Changing a helical minibinder against the antiterminator Rof

The target is Rof, a transcriptional antiterminator from Thiohalomonadaceae; proteins of this family are known for binding and inhibiting the termination factor Rho. The site is a chemical patchwork. Its core is a target helix that offers greasy or aromatic side chains (C10, Y13, L18, I20, M21) interleaved with acids (E11, E17) and the small polar S14. A loop residue, D9, sits at one end, and a strand carrying another acid, D46, runs alongside. A binder has to cover the greasy parts while giving the acids something better than water to pair with.

Target sequence: MSDDYRPIDCEVYSGYELAIMHRQRLRMHWRDIDGNCCIGTLRPLDLKTEASKEEFLFVEDLDGRHFRIRLDRIVSAEAVILQKDVR

The binder is a 92-residue helical minibinder, and two of its helices, the third and fourth, face the site. In the starting design, helix 3 lays V51, F54, K55, Y58 and M62 along the target helix. Helix 4 adds Y76, R80, R83, Y86 and Q87, with R83 forming a salt bridge to the target's E17.

Starting binder: MSEEEIREEIRKKVAEAYELVGKIKDEKIREIIFELMEILASEEVTEEIVVEIFKIVYMLVMKGYGNSEEGKNYLYPLLRLLREVYQLLSQQ

Backbone model:
């Protein structure tokens, strides 16, 4: 039995769209396919909807690795302010 | 995709955006967004302009204007069109 996708709130979806356009890094918590809690600083790159109607956020981590996360497996995402160090 | 094809796609999405805005019943929201569409349509579109328009529309949604049928039927779809225009411009 596959895990059925539940669409996320439109407001949250639009927040990812804004983050993509701003090239904003997000501190994200998500669950992998095994249900394990994952955490990382990721840059959202794109949103895509598959023929199955599942929606994915395509991301890049700090090492430049690309992967995708099904939107309903994202637990939280918050904007990160990484610079603001030395002038 | 050729530069001309990209521009044609942008025009189509802007026209679609105008159609959505015209269906908004709240006159105050409709007037604000029509002004934004005039900026989008009447001058050379840039990525930065699209982002600013997106932010204004998104703020309207966050202030509760998008909790209504207008939000679900017109404002969120408008936001998706704006992102698509942004992405097309990014191919240039």
């Amino acid at each position: 039995m596959s895990d059925d996708y539940r669409p996320i709130d439109c407001e949250v979806y639009s927040g990812y769209e804004l983050a993509i356009m701003h090239r904003q890094r997000l501190r994200m918590h998500w669950r992998d396919i095994d249900g394990n809690c994952c955490i990382g600083t990721l840059r959202p790159l794109d949103l895509k909807t598959e023929a199955s109607k599942e929606e994915f956020l395509f991301v890049e981590d700090l090492d430049g690795r690309h992967f995708r996360i099904r939107l309903d497996r994202i637990v939280s995402a918050e904007a990160v302010i990484l610079q603001k160090d030395v002038r | 995709m050729s530069e001309e094809e990209i521009r044609e796609e942008i025009r189509k999405k802007v026209a679609e955006a105008y159609e959505l805005v015209g269906k908004i019943k709240d006159e105050k929201i409709r007037e604000i967004i029509f002004e934004l569409m005039e900026i989008l349509a009447s001058e050379e579109v840039t990525e930065e302009i699209v982002v600013e328009i997106f932010k204004i529309v998104y703020m309207l949604v966050m202030k509760g204007y998008g909790n209504s049928e207008e939000g679900k039927n017109y404002l969120y779809p408008l936001l998706r069109l704006l992102r698509e225009v942004y992405q097309l411009l990014s191919q240039q």

The structures and the shifts in binding described here are all a model's calculations; none has been measured at the bench. The starting design is the first baseline, and each mutant is compared with the baseline of its moment.

The first mutant carries F54P and Y58N, both in helix 3. It is predicted to bind the target far worse, so the baseline stays. In the baseline, F54 covers the target's E17, L18 and M21, and Y58 rests against S14, G15 and L18. The model finds no trustworthy placement for either replacement. Proline disrupts helices, which probably hurts in the middle of one, though Y58N could share the blame.

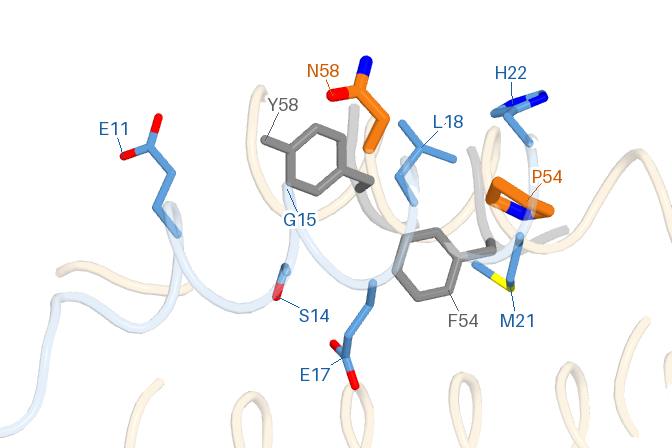
Close-up of F54P and Y58N laid onto the earlier design's pose, old side chains gray, new ones orange, and target residues E11, S14, G15, E17, L18, M21 and H22 blue. In every panel, a dashed line is a polar contact in that particular model; some don't hold up in repeat predictions, and the text doesn't count them.

The next mutant pairs F54T in helix 3 with R83E in helix 4. Predicted binding goes down, and the baseline is kept. R83 had bonded to the target's Y13, packed against E17 and M21, and paired its charge with E17. Neither new side chain is placed with confidence. Glutamate puts a negative charge where the target is already negative, so repulsion is a likely contributor; threonine also gives up the bulk of F54.

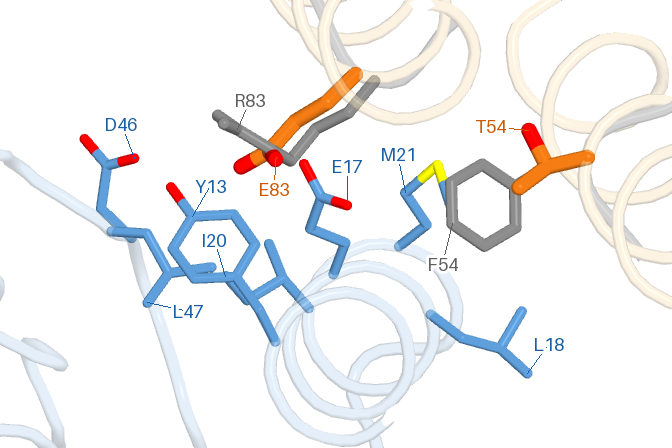
Close-up of F54T and R83E laid onto the earlier design's pose, with target residues Y13, E17, L18, I20, M21, D46 and L47.

R83W and Y86I, both in helix 4, come together in the next mutant. Its computed binding is weakened relative to the baseline, which carries on unchanged. Y86 had packed on the target's M21 and hydrogen-bonded to that residue's backbone. The modelled positions of both new residues are unreliable. Tryptophan is large but uncharged, so it cannot replace the salt bridge to E17, and isoleucine has no hydroxyl to keep the bond at M21.

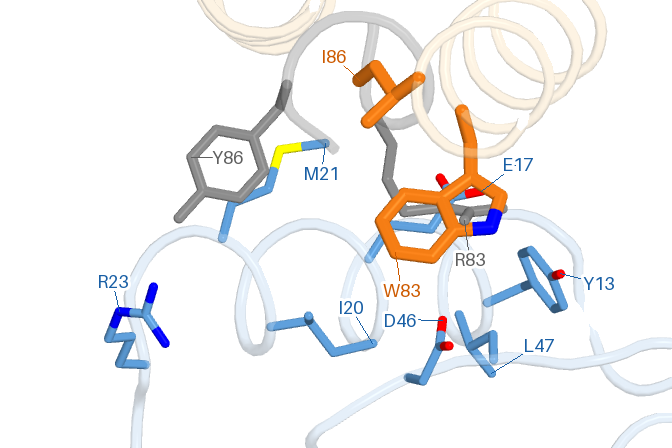
Close-up of R83W and Y86I, with target residues Y13, E17, I20, M21, R23, D46 and L47.

Y86I returns in the next mutant, this time with Y76Q, also in helix 4. The pair is predicted to make the binder hold the target worse, and the baseline remains. Y76 had packed on the target's C10, E11 and S14 and hydrogen-bonded to the backbone of E11. Glutamine is polar but lacks the aromatic ring, which may leave C10 poorly covered. The new side chains have no dependable placement, and the two effects cannot be separated.

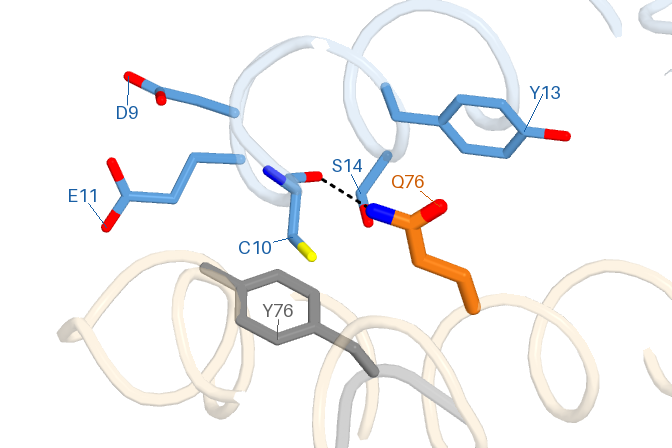
Close-up of Y76Q, with target residues D9, C10, E11, Y13 and S14.

The next mutant swaps Y58L in helix 3 and Y76W in helix 4. Binding is expected to go down by a large margin, so the baseline holds. Both tyrosines had lain against S14 on the target, with Y76 reaching on to C10 and E11. The model cannot settle the replacements. Tryptophan keeps an aromatic ring but is bulkier than tyrosine, so crowding is a possible cause, while leucine gives up the ring at 58.

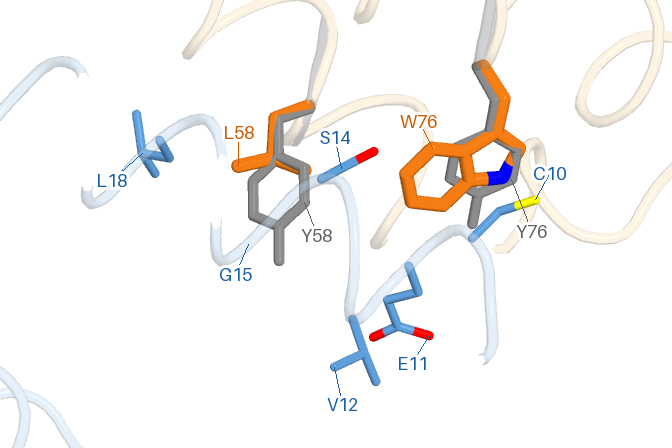
Close-up of Y58L and Y76W laid onto the earlier design's pose, with target residues C10, E11, V12, S14, G15 and L18.

Y76M and R83I, both in helix 4, make up the next mutant. Its predicted binding is much weakened relative to the baseline, which is not replaced. Both changes put a flexible or branched greasy chain where the baseline had a polar group meeting an acidic residue of the target. Isoleucine cannot pair with E17, and that lost charge partner plausibly costs binding. No clear pose emerges for either residue, so the share due to Y76M is unknown.

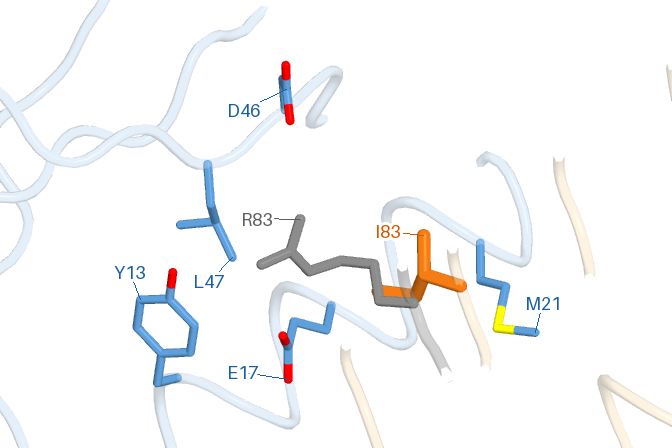
Close-up of R83I, with target residues Y13, E17, M21, D46 and L47.

The next mutant has F54L and M62V, both in helix 3. It is predicted to bind the target about as well as before, and the baseline is retained. The binder settles in a different pose: L54 now lies against the target's Y13, S14 and E17 in place of E17, L18 and M21. M62 had packed on E11, while V62 makes only marginal contact with P7, I8 and C10. Leucine is still greasy, which may be why the new arrangement holds up.

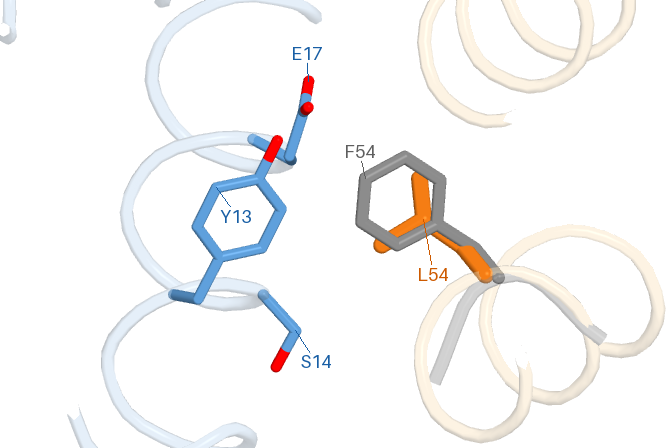
Close-up of F54L, the old binder laid onto the new pose, with target residues Y13, S14 and E17.

Y58F and L60R, both in helix 3, follow. Binding is predicted to go up by a large margin, and this mutant becomes the baseline. The pose shifts. F58 now packs on the target's E11 and S14, where Y58 had met S14, G15 and L18, and residue 60 has no steady contact before or after. Elsewhere, the binder's loop residue N67 gains hydrogen bonds to D9 and the backbone of C10, while V51, K55 and M62 lose some packing. The new polar contacts of N67 probably help, but neither change can be credited alone.

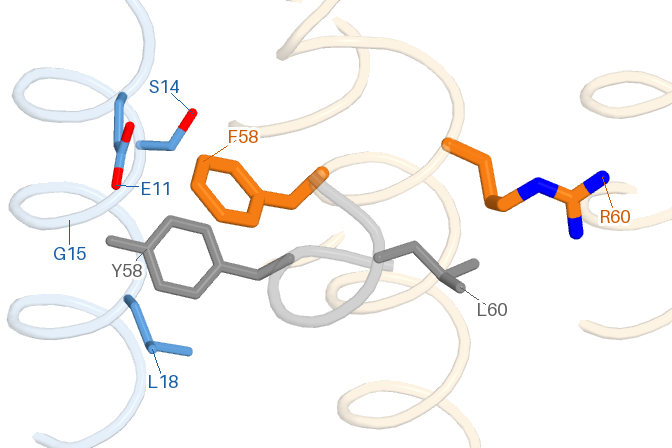
Close-up of Y58F and L60R, with target residues E11, S14, G15 and L18.

From this new baseline, the next mutant combines F58E in helix 3 with L79H in helix 4. Its computed binding is far weaker than the baseline's, so the baseline stands. E58 still touches the target's S14 but no longer E11. H79 keeps L79's contacts with S14 and E17. The loss of one contact seems too little to account for so large a drop, and the contacts offer no fuller explanation.

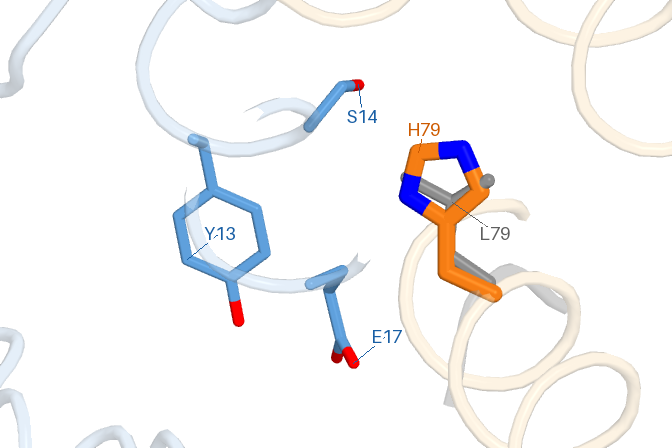
Close-up of L79H, with target residues Y13, S14 and E17.

F54V and F58Y, both in helix 3, make the next mutant. Together they are predicted to make the binder grip the target far worse, and the baseline is unchanged. V54 keeps the target's L18 and M21 but loses E17. Y58 holds on to E11 and S14 and even adds a hydrogen bond to E11, while V51 gains H22. Valine is smaller than phenylalanine and probably fills the surface less well. The extra hydrogen bond evidently does not make up the difference in the model.

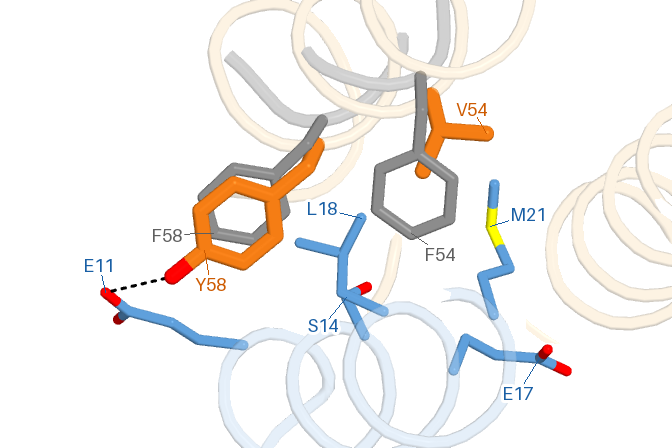
Close-up of F54V and F58Y, with target residues E11, S14, E17, L18 and M21.

Next come I32A in helix 2 and F58D in helix 3. Predicted binding goes up, and this mutant becomes the baseline. Residue 32 has no steady contact with the target either way. D58 gives up the packing of F58 on the target's E11 and S14 for a hydrogen bond to S14, V51 picks up H22, and L79 lets go of E17. The polar match between aspartate and serine may help. Still, packing is lost too, and I32A could be acting through the binder's own fold, so the gain has no clear owner.

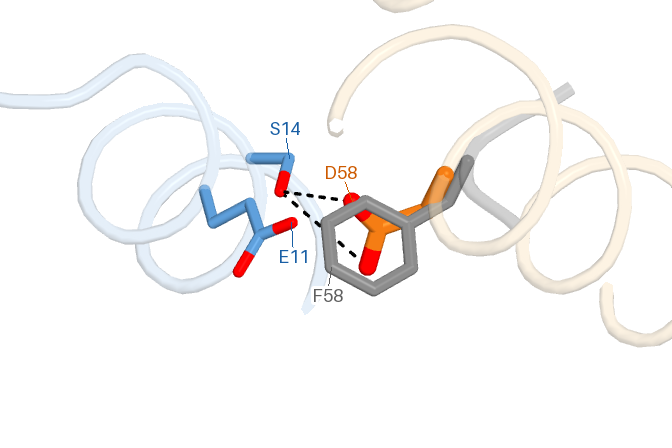
Close-up of F58D, with target residues E11 and S14.

With aspartate now at 58, the next mutant carries D58Y in helix 3 and Y76V in helix 4. Its binding is modelled as greatly weakened relative to the baseline, which stays in place. Y58 makes plenty of contact, with the target's E11, S14, G15 and L18 and a hydrogen bond to the backbone of E11. In this baseline Y76 packs on C10 and Y13; V76 keeps only C10. Valine has no ring to set against Y13, a plausible part of the loss. N67 also drops its packing on C10, although R80 gains a hydrogen bond to Y13.

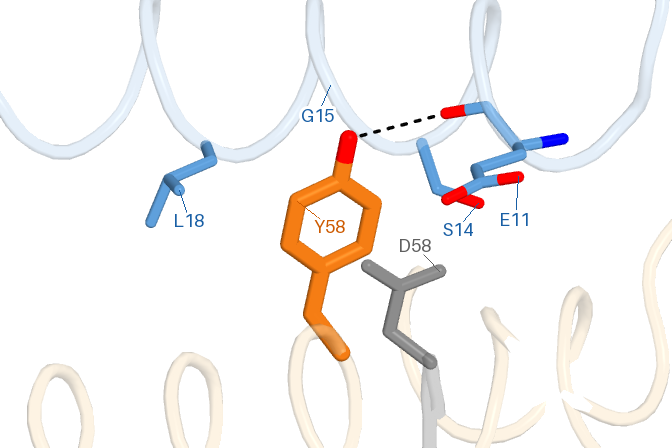
Close-up of D58Y, with target residues E11, S14, G15 and L18.

F54Y in helix 3 and R80S in helix 4 are the next pair. The mutant is predicted to bind the target far worse, and the baseline goes forward as it was. R80 had formed a salt bridge with the target's D46 and a hydrogen bond to the backbone of L47. Serine is short and uncharged, so it cannot replace that salt bridge, which likely matters here. Neither new residue has a secure pose, and the effect of the hydroxyl that F54Y adds cannot be singled out.

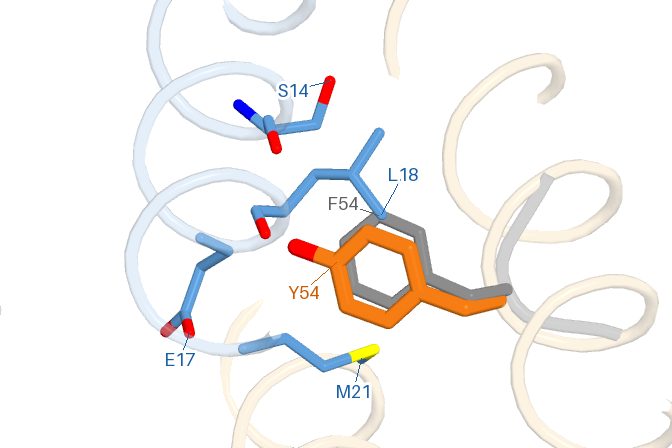
Close-up of F54Y laid onto the earlier design's pose, with target residues S14, E17, L18 and M21.

L82F and Y86F, both in helix 4, come next. Binding is predicted to go down, and the baseline is kept. F86 still packs on the target's M21 as Y86 did, while position 82 goes from a glancing touch on M21 to none. The pose shifts: V51, K55 and Y76 gain packing, but M62 and K63 lose some, and N67 loses its hydrogen bond to D9. That lost polar contact may contribute, though the mixed picture leaves the cause open.

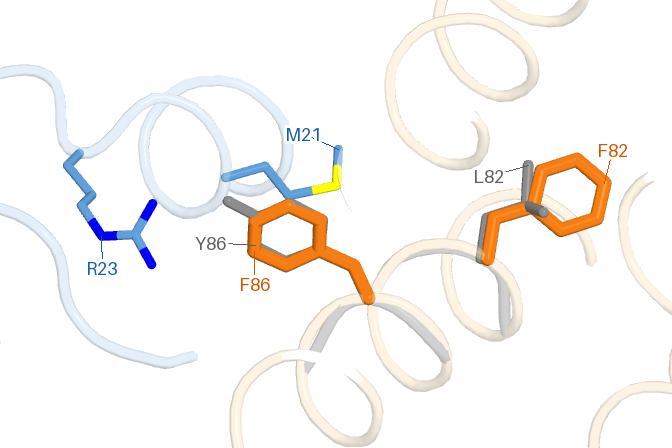
Close-up of L82F and Y86F, the old binder laid onto the new pose, with target residues M21 and R23.

The next mutant joins Y76L and Q87K, both in helix 4. Its expected binding is far weaker than the baseline's, which is carried on. Y76 had packed on the target's C10 and Y13, whereas Q87 had only brushed I20. The model places neither new side chain reliably. Leucine is greasy but not aromatic, so a poorer match to Y13 is a reasonable guess, with Q87K as an unresolved companion.

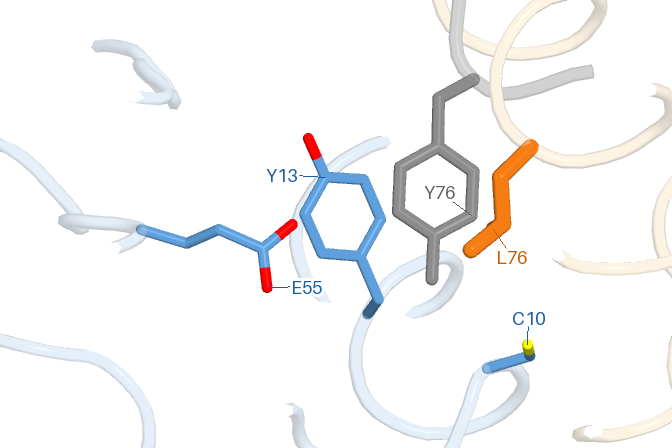
Close-up of Y76L, with target residues C10, Y13 and E55.

F54P in helix 3 reappears in the next mutant, now with G66Y in the loop between helices 3 and 4. The pair is predicted to make the binder hold the target far worse, and the baseline stays. F54 had covered the target's E17, L18 and M21, while G66 had only a faint contact with C10. Both new residues are left without a credible placement. As before, proline's poor fit within a helix is the likeliest problem, although a bulky tyrosine in place of glycine could also disturb the loop.

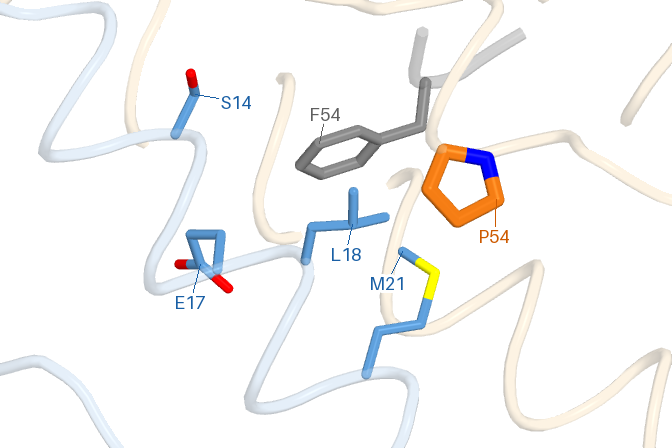
Close-up of F54P laid onto the earlier design's pose, with target residues S14, E17, L18 and M21.

M62F in helix 3 and R83Q in helix 4 make the following mutant. Predicted binding goes down by a large margin, and the baseline survives. By this stage R83 has salt bridges to both E17 and D46 on the target and packs on I20 and M21, while M62 packs on C10. Glutamine is polar but carries no charge, so both salt bridges must go, which probably weighs heavily. The model gives no firm pose, and M62F may add to the damage.

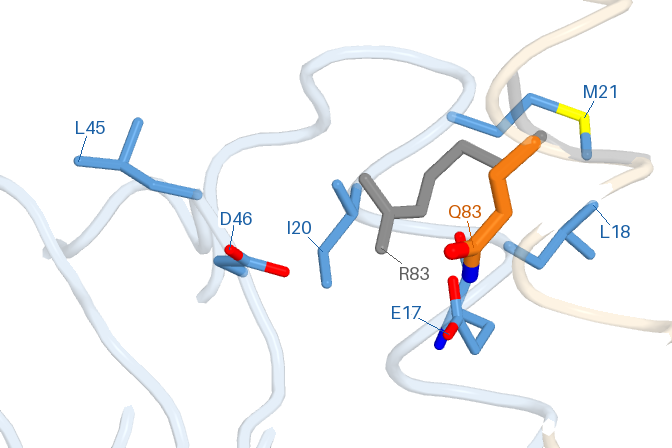
Close-up of R83Q laid onto the earlier design's pose, with target residues E17, L18, I20, M21, L45 and D46.

I29L in helix 2 and D58F in helix 3 form the next mutant. Its computed binding is improved relative to the baseline, and it takes over as the baseline. Residue 29 has no steady contact with the target before or after. F58 trades the hydrogen bond to S14 for packing on C10, E11 and S14, and K72 gains packing on C10, while V51 and K63 each lose a contact. Covering C10 with a nonpolar ring may explain the gain, though I29L cannot be ruled out as a contributor.

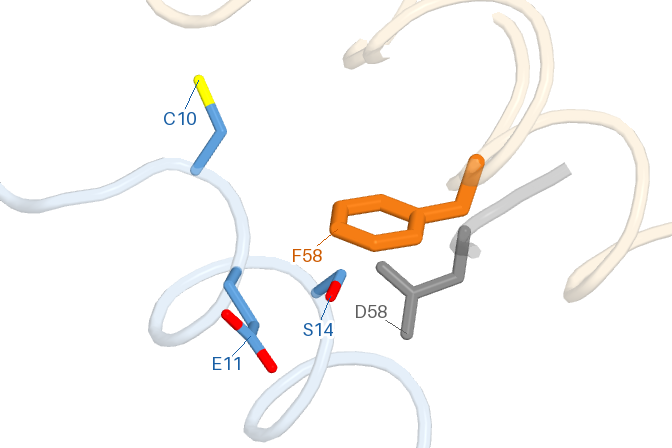
Close-up of D58F, with target residues C10, E11 and S14.

That mutant is the overall best, predicted to bind far better than the starting design. It carries I29L, I32A, Y58F and L60R.

Final binder: MSEEEIREEIRKKVAEAYELVGKIKDEKLREAIFELMEILASEEVTEEIVVEIFKIVFMRVMKGYGNSEEGKNYLYPLLRLLREVYQLLSQQ

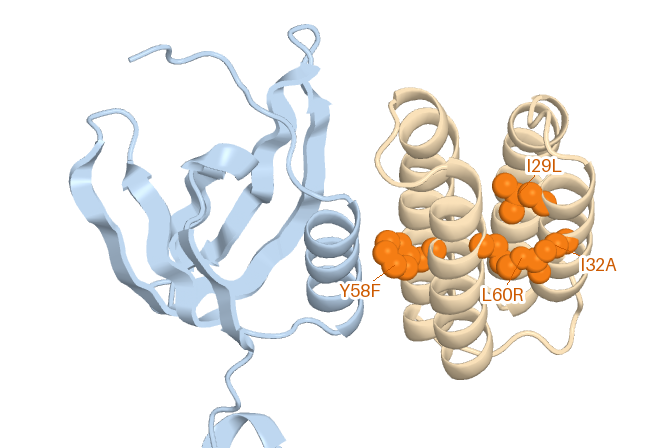
The whole final complex, target pale blue and binder pale orange, with the side chains that differ from the start as orange spheres.

What the predictions favor is a binder that places greasy and aromatic side chains over the target helix and positive charges beside its acids. In helix 3, position 54 favors a large nonpolar side chain: phenylalanine covers S14, E17, L18 and M21, and only leucine, in a different pose and alongside M62V, held level. Position 58 favors phenylalanine, against C10, E11 and S14. Aspartate was also tolerated there, in the company of I32A, whereas asparagine, leucine, glutamate and tyrosine all appeared in weaker mutants.

In helix 4, position 76 favors tyrosine, against C10 and Y13; glutamine, tryptophan, methionine, valine and leucine each came with a loss. Position 83 favors arginine, which pairs with E17 and D46, and no uncharged or acidic stand-in kept up. R80 also pairs with D46, and its one replacement, serine, came with a large loss. Y86 covers M21 and H22, and neither isoleucine nor phenylalanine improved on it. In the loop, N67 is worth keeping for its hydrogen bonds to D9 and the backbone of C10, although it was never changed directly.

The things to avoid are proline at 54, loss of positive charge at 83 and probably at 80, and loss of the tyrosine at 76. Every mutant here carried two changes, so these are leanings rather than isolated effects. The changes at 29, 32 and 60 touch nothing on the target, and how much they contribute remains open.